User: The target is an antitoxin Xre/MbcA/ParS toxin-binding domain-containing protein from an unclassified Pseudomonas.

Target sequence: MHALNANVGTSSAYRVLLQTFLQIPAQAADLAIHHKVKARFPAELLKEFIDAGSFSREACEIIISLRALDARVSRRQLLSVSDGDRLFRVARVIALAEVAFGGRDKARRWLNAPKQRFRGNSLFGMLTTIVGAFLIEDTLSQLTEGYVL

Starting minibinder: MRFRRRYSDEELRERLREVYRENPELRAFENIEEAISLVSLREVEEFGERYFERLGGEELTEDDFEAALLAVLRRKLRRKR

In silico complex, binder last:
């Protein structure tokens, strides 16, 4: 159970969290996830994600401005494809962190810890670029390599 | 970058037991006391240097240290039959 294919029967914690966050079936293939993002997430889904406490309104700007989010929610609108892609990126990192740290509160503290390299900004700021997201994801993958997943 | 606090071997083992208790999914694995005995502070520090320094910050936080403990412990565990 130490192979990169450890998802088979050994770890679904990440996938269950992702399903909870974005309503993506835990066993969805990457192509199905791509189609889900292309179909655009409801803006309400992002609001619910924030309200559940895994992600702050202050960090929401990574995905969409708070003003735009509030307007879209009030009108029962969808996020754009690009905003939904950013939502997926954030949700993935949060799910990986919750598995890696064994809890939402610990993951949130770690992700929100200010860094002097970013002038007091948190690791959430790295999620504004694909390279930054990759660095965080790689680190979290190393934290979880012990096959608990 | 270094962890802020040095631990004796006994303090490290007690902290690892605490991490184990806080992470119930680890109960699916056997050999917890053997795995704990195989973790060294150097190994935890090397993990932190390798993976957390590239994420920035001036010091590794207590949460970074805990995450490194968990990651290194996970690498010592074997799944129960």
């Amino acid at each position: 159970m130490h192979a990169l294919n450890a998802n088979v029967g050994t770890s679904s914690a990440y996938r269950v969290l992702l399903q909870t966050f974005l309503q993506i079936p835990a066993q969805a293939a990457d192509l199905a996830i791509h189609h889900k993002v292309k179909a655009r997430f409801p803006a309400e889904l992002l609001k619910e994600f924030i309200d559940a406490g895994s992600f702050s309104r202050e960090a929401c700007e990574i995905i969409i401005s708070l003003r735009a989010l509030d307007a879209r929610v009030s009108r029962r609108q969808l996020l754009s494809v690009s905003d939904g892609d950013r939502l997926f990126r954030v949700a993935r990192v949060i799910a990986l962190a919750e598995v890696a740290f064994g809890g939402r509160d610990k993951a949130r503290r770690w992700l929100n810890a200010p860094k002097q390299r970013f002038r007091g900004n948190s690791l959430f700021g790295m999620l504004t670029t694909i390279v930054g997201a990759f660095l965080i994801e790689d680190t979290l993958s190393q934290l979880t390599e012990g096959y608990v997943l | 970058m270094r962890f802020r606090r040095r631990y004796s071997d006994e303090e490290l083992r007690e902290r690892l037991r605490e991490v184990y208790r806080e992470n119930p999914e680890l109960r699916a694995f056997e050999n917890i006391e053997e795995a704990i005995s195989l973790v060294s502070l150097r190994e935890v520090e090397e993990f932190g240097e390798r993976y957390f320094e590239r994420l920035g910050g001036e010091e590794l936080t207590e949460d970074d240290f805990e995450a490194a403990l968990l990651a290194v412990l996970r690498r010592k565990l074997r799944r129960k039959r």

Where do they meet?

Model: Binder helices 4 and 5 cover a hydrophobic patch that includes the target's F101, W110 and L143, bordered by its charged K106, R109, D138 and E145. All structures and effects on binding here come from computation, with no experiment behind them.

User: The first trial changes the binder's F to M at position 52 and R to E at position 74. In helix 4, F52 rests on the target's W110, T139 and L143. In helix 5, R74 touches V148 and hydrogen-bonds to the backbone of V99 and L143. What happens?

Model: The predicted effect is negative, and no reliable binding mode emerges. Losing either the aromatic ring or the hydrogen-bond donor could be responsible.

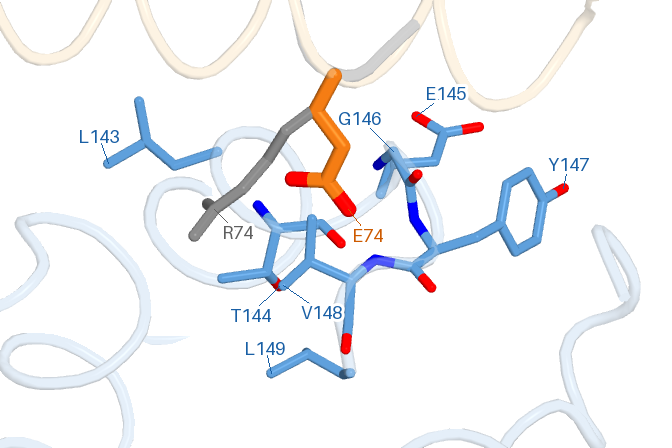
R to E at position 74, overlaid on the earlier pose near target residues L143 to L149, with the old side chain gray, the new one orange and the target blue. The close-ups each come from a single predicted structure, whose polar contacts are dashed; a bond that most other predictions lack is treated as absent in the text.

User: What about D to W at position 63 with L to F at position 70? Both are in helix 5, where D63 forms a salt bridge with the target's R109 and L70 contacts F101.

Model: The pair is computed to be unfavorable, leaving the binder's placement uncertain. A lost charge pair or added bulk might explain it.

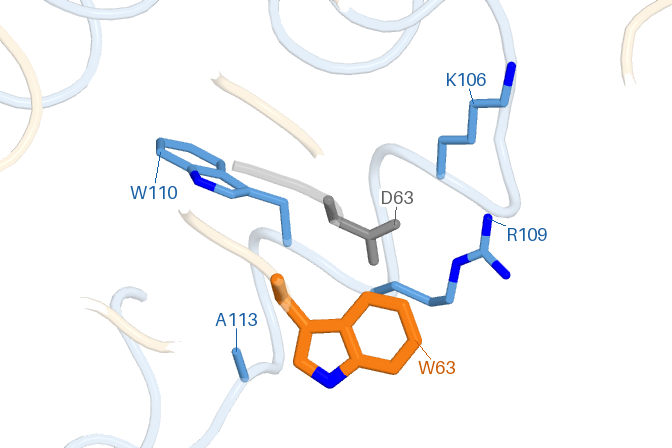
D to W at position 63, beside the target's K106, R109 and W110.

User: And R to V at position 74 alone, replacing the arginine that bonds to the target's backbone?

Model: Its predicted effect is negative, with no dependable pose. Valine cannot donate side-chain hydrogen bonds, so arginine's reach to the backbone carbonyls probably matters.

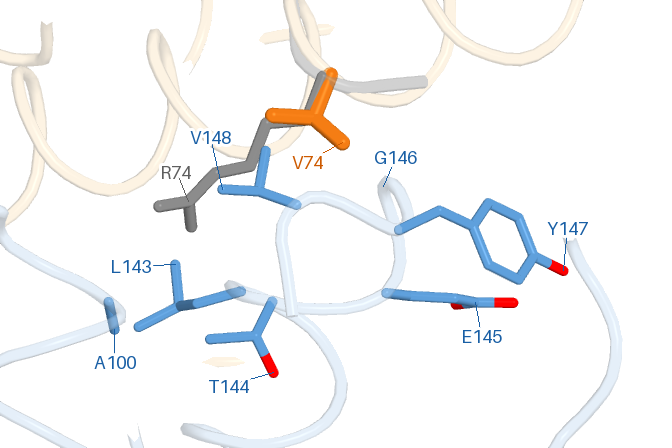
R to V at position 74, overlaid on the earlier pose near the target's A100 and L143 to V148.

User: Next come R to I at position 74 and D to E at position 64. D64, in helix 5, hydrogen-bonds to the target's W110.

Model: These are computed to be unfavorable, and the complex is poorly defined. Isoleucine shares valine's limitation, though the longer acid may also contribute.

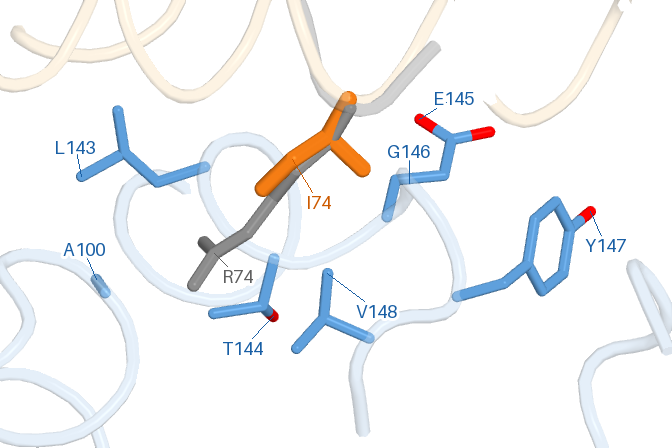
R to I at position 74, overlaid on the earlier pose near the target's A100 and L143 to V148.

User: How does L to Y at position 26 fare? L26, in helix 2, has no lasting contact with the target.

Model: The predicted effect is neutral. Y26 stays off the target too, which may explain why, although the binder's L55 loses touch with L123. The starting design remains the incumbent, the best so far.

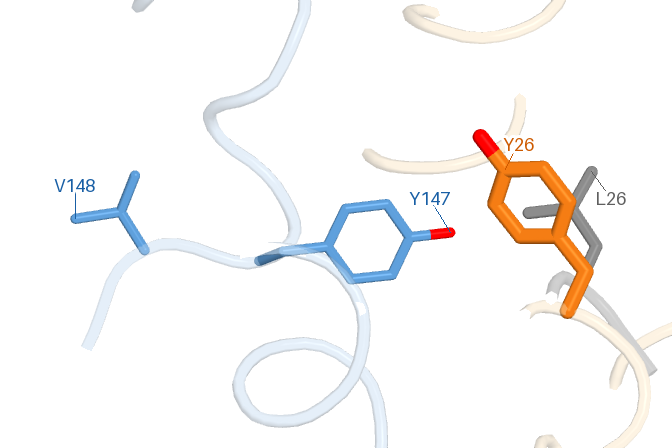
L to Y at position 26, with the target's Y147 and V148.

User: Take E to G at position 25 with E to P at position 66. E25, in helix 2, makes no consistent target contact, while E66, in helix 5, pairs with the target's K106.

Model: Together they are computed to be unfavorable, with no clear docking. A salt bridge goes, and both glycine and proline can destabilize helices, so the cause is ambiguous.

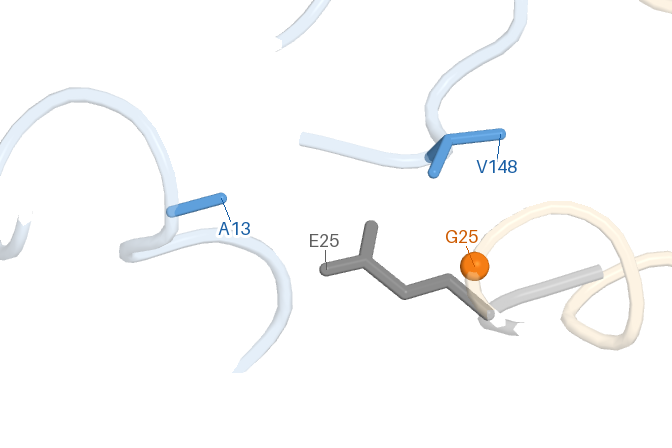
E to G at position 25, overlaid on the earlier pose with the target's A13 and V148.

User: What about Y to L at position 51, in helix 4? Y51 leans on and hydrogen-bonds to the target's Q142, and makes a backbone hydrogen bond with T139.

Model: The predicted effect is strongly positive, making this the incumbent. L51 nestles against Q142 and L143. The binder's R78 gains a hydrogen bond to the backbone of T144, while R74 loses its bond to L143 and R75 its side-chain bond to Q142. A compact nonpolar residue seemingly fits well enough to outweigh those losses.

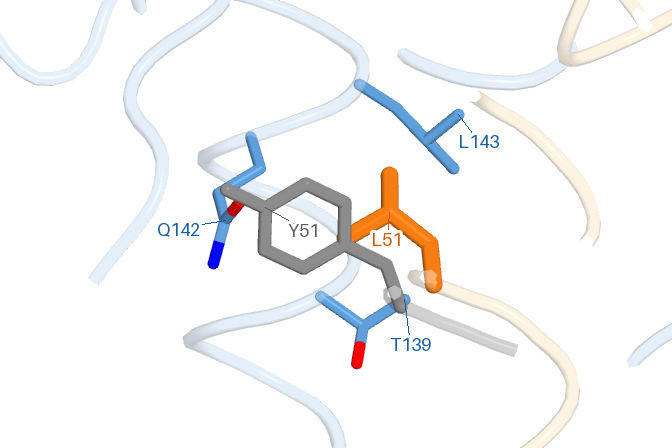
Y to L at position 51, beside the target's T139, Q142 and L143.

User: On that incumbent, consider R to E at position 54. R54, in helix 4, touches the target's L135 and forms a salt bridge with D138.

Model: The substitution is computed to be highly unfavorable, and no credible pose remains. Attraction to D138 likely turns into repulsion.

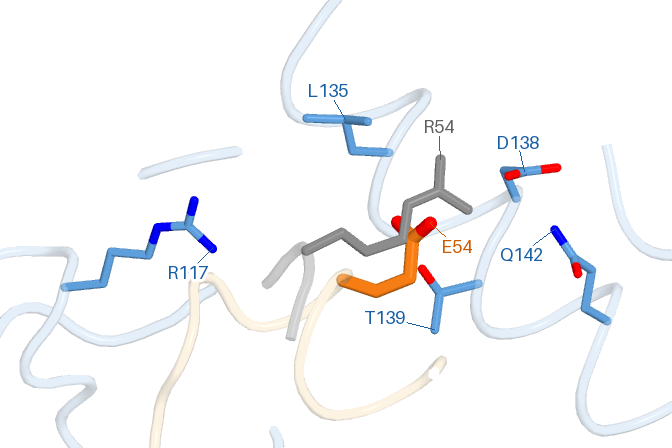
R to E at position 54, overlaid on the earlier pose near the target's L135, D138, T139 and Q142.

User: And L to Q at position 51 with R to Q at position 74? L51 contacts the target's Q142 and L143, and R74 still bonds to the backbone of V99.

Model: The predicted effect is strongly negative, with the binding mode unresolved. Glutamine may be too polar at 51, too short at 74, or both.

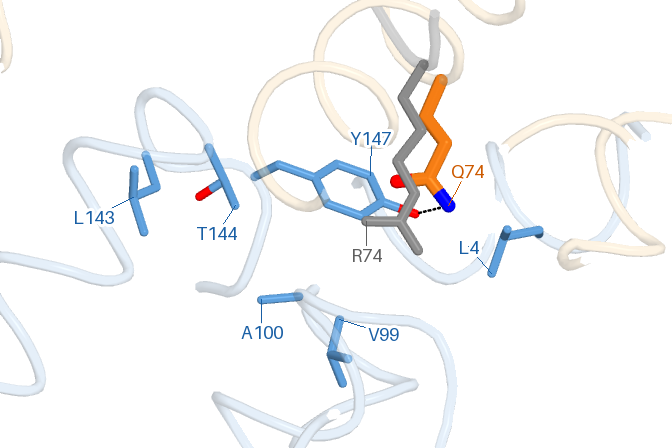
R to Q at position 74, near the target's V99, A100, L143 and T144.

User: What of E to M at position 22 with R to S at position 74? E22, in helix 1, pairs with the target's K106, and R74 holds the V99 backbone.

Model: This is computed to be very unfavorable, and the binder finds no definite position. Serine probably cannot reach V99, but the missing salt bridge could matter too.

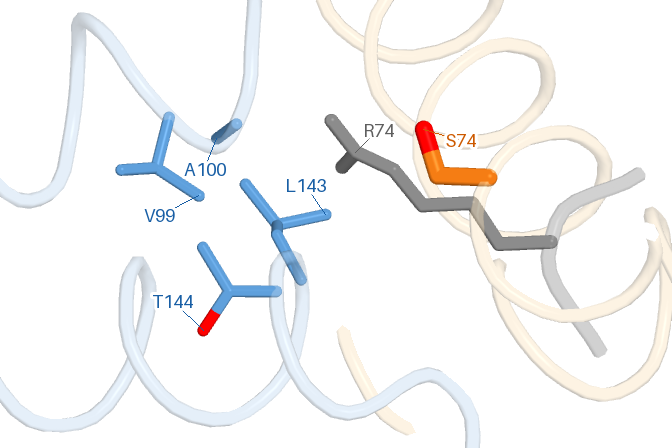
R to S at position 74, near the target's V99, A100, L143 and T144.

User: Suppose E to M at position 22 comes with L to P at position 70 instead. L70 now only grazes the target's A100, F101 and G102.

Model: Here the predicted effect is negative. M22 leaves K106 without making another stable contact, and P70 just brushes A100. R74 regains its bond to the L143 backbone, while R78 loses its bond to T144. The lost charge pair and a proline-strained helix are both plausible causes.

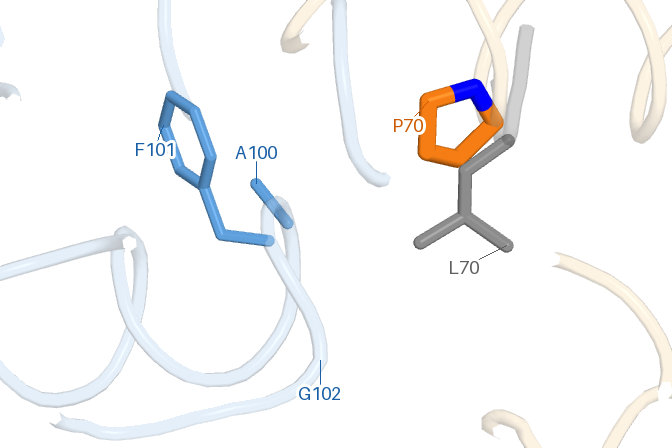
L to P at position 70, beside the target's A100, F101 and G102.

User: How about D to R at position 63, where the aspartate pairs with the target's R109?

Model: It is computed to be unfavorable. R63 lies against R109 and W110, and the binder's L55 loses contact with M126 and T139. Bringing positive charges together likely costs more than the new packing returns.

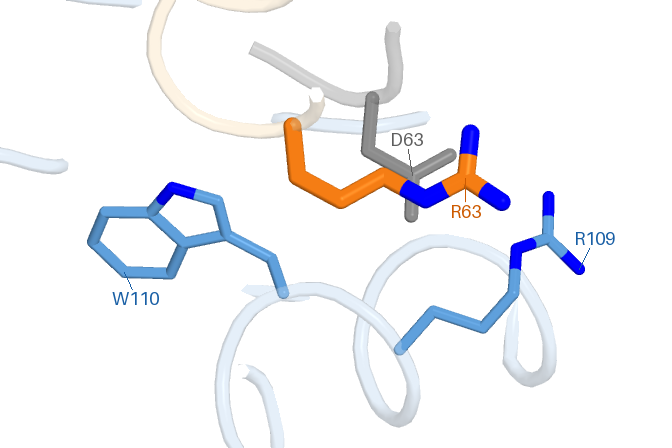
D to R at position 63, beside the target's R109 and W110.

User: And L to A at position 70 alone, given leucine's light contact with the target's A100 to G102?

Model: The predicted effect is large and negative, with no trustworthy pose. Those faint contacts do not explain it. Leucine may support the binder's own fold, though the proline variant keeps a pose.

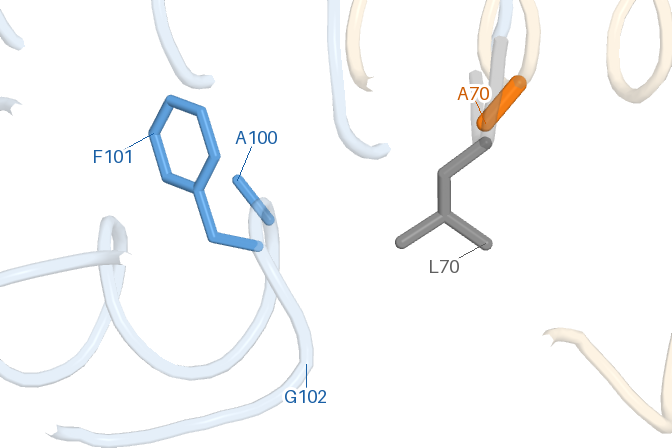
L to A at position 70, beside the target's A100, F101 and G102.

User: What does E to H at position 58 do? This loop glutamate only skims the target's Q116.

Model: The predicted effect is essentially nil, so the incumbent stays. H58 makes no persistent contact, L55 loses L123 and M126, and R78 loses its T144 bond. Position 58 apparently contributes little here.

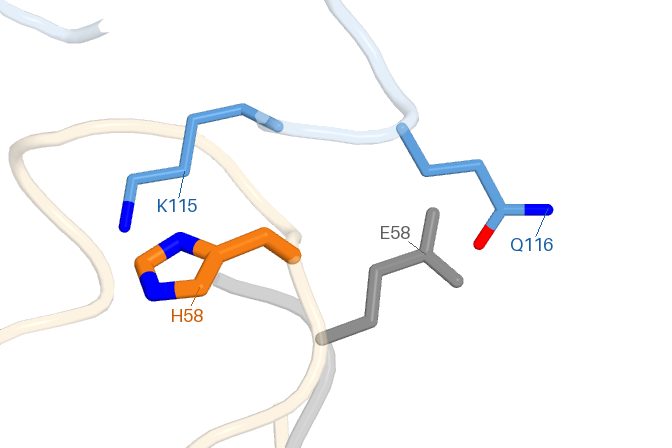
E to H at position 58, near the target's K115 and Q116.

User: Now L to F at position 55, in helix 4. L55 sits among the target's W110, L123, M126, L135, I136 and T139.

Model: This is computed to be favorable and becomes the incumbent. F55 keeps those neighbors except L135, and the binder's R54 gains a hydrogen bond to T139. The larger ring probably fills this hydrophobic pocket better.

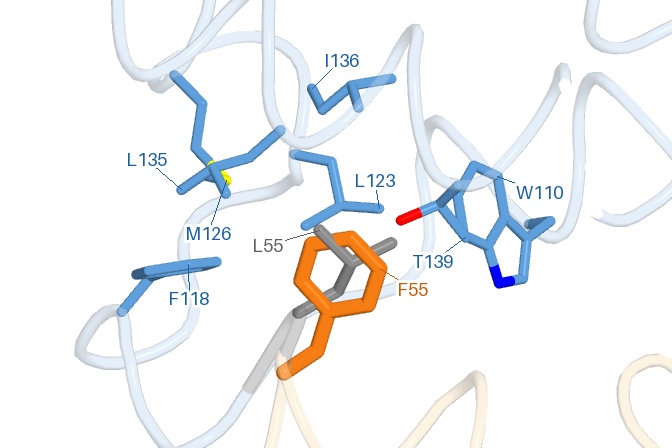
L to F at position 55, among the target's W110, L123, M126, I136 and T139.

User: What about F to Y at position 55 with A to G at position 71? F55 occupies that pocket, and A71, in helix 5, rests on the target's L143.

Model: The predicted effect is positive, and both substitutions carry forward. Y55 contacts W110, F118, L123 and T139 and hydrogen-bonds to T139, while G71 lightly touches L143 through G146. The binder's F47 gains G146 and V148, L51 gains V148, and D64 loses its bond to W110. The hydroxyl may anchor the ring, and glycine may make room for the target's tail, but neither can be credited separately.

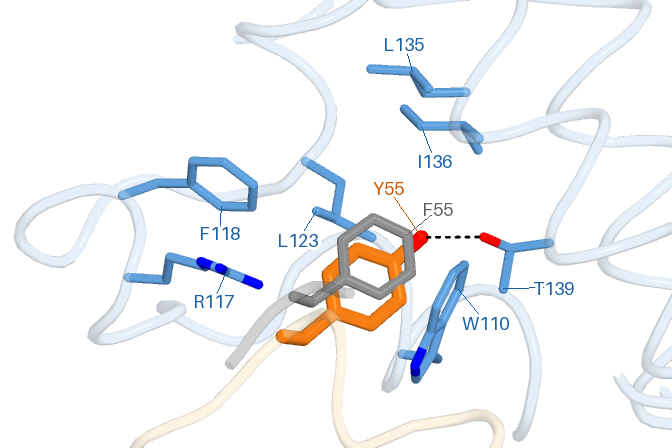
F to Y at position 55, among the target's W110, F118, L123 and T139.

User: Which design is best overall?

Model: That one, which differs from the start by L51, Y55 and G71. Its predicted binding is far better, and its interface is modelled with confidence.

Final sequence: MRFRRRYSDEELRERLREVYRENPELRAFENIEEAISLVSLREVEEFGERLFERYGGEELTEDDFEAALLGVLRRKLRRKR

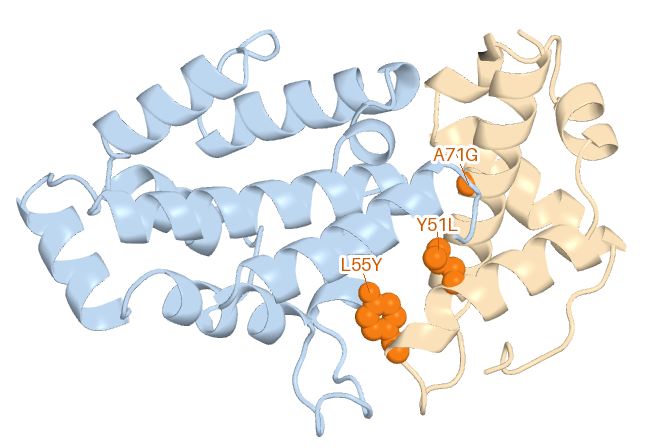
The whole final complex, with the target pale blue, the binder pale orange and side chains that differ from the start as orange spheres.

User: So what does this target want from a binder?

Model: The predictions favor a nonpolar center on helix 4: leucine at 51 against the target's Q142 and L143, and an aromatic ring at 55 beside W110 and L123. F47 and F52 extend that surface, though neither is tested alone, and tyrosine at 55 and glycine at 71 are supported only as a pair.

Around that center, they favor arginine at 74 for the target's V99 backbone, arginine at 54 near D138, T139 and Q142, and aspartate at 63 opposite R109. Glutamates at 22 and 66 complement K106, on less direct evidence. Positions 26 and 58 tolerate the substitutions tried. The predictions argue against reversing the charge at 54 or 63, replacing R74, or trimming L70 to alanine.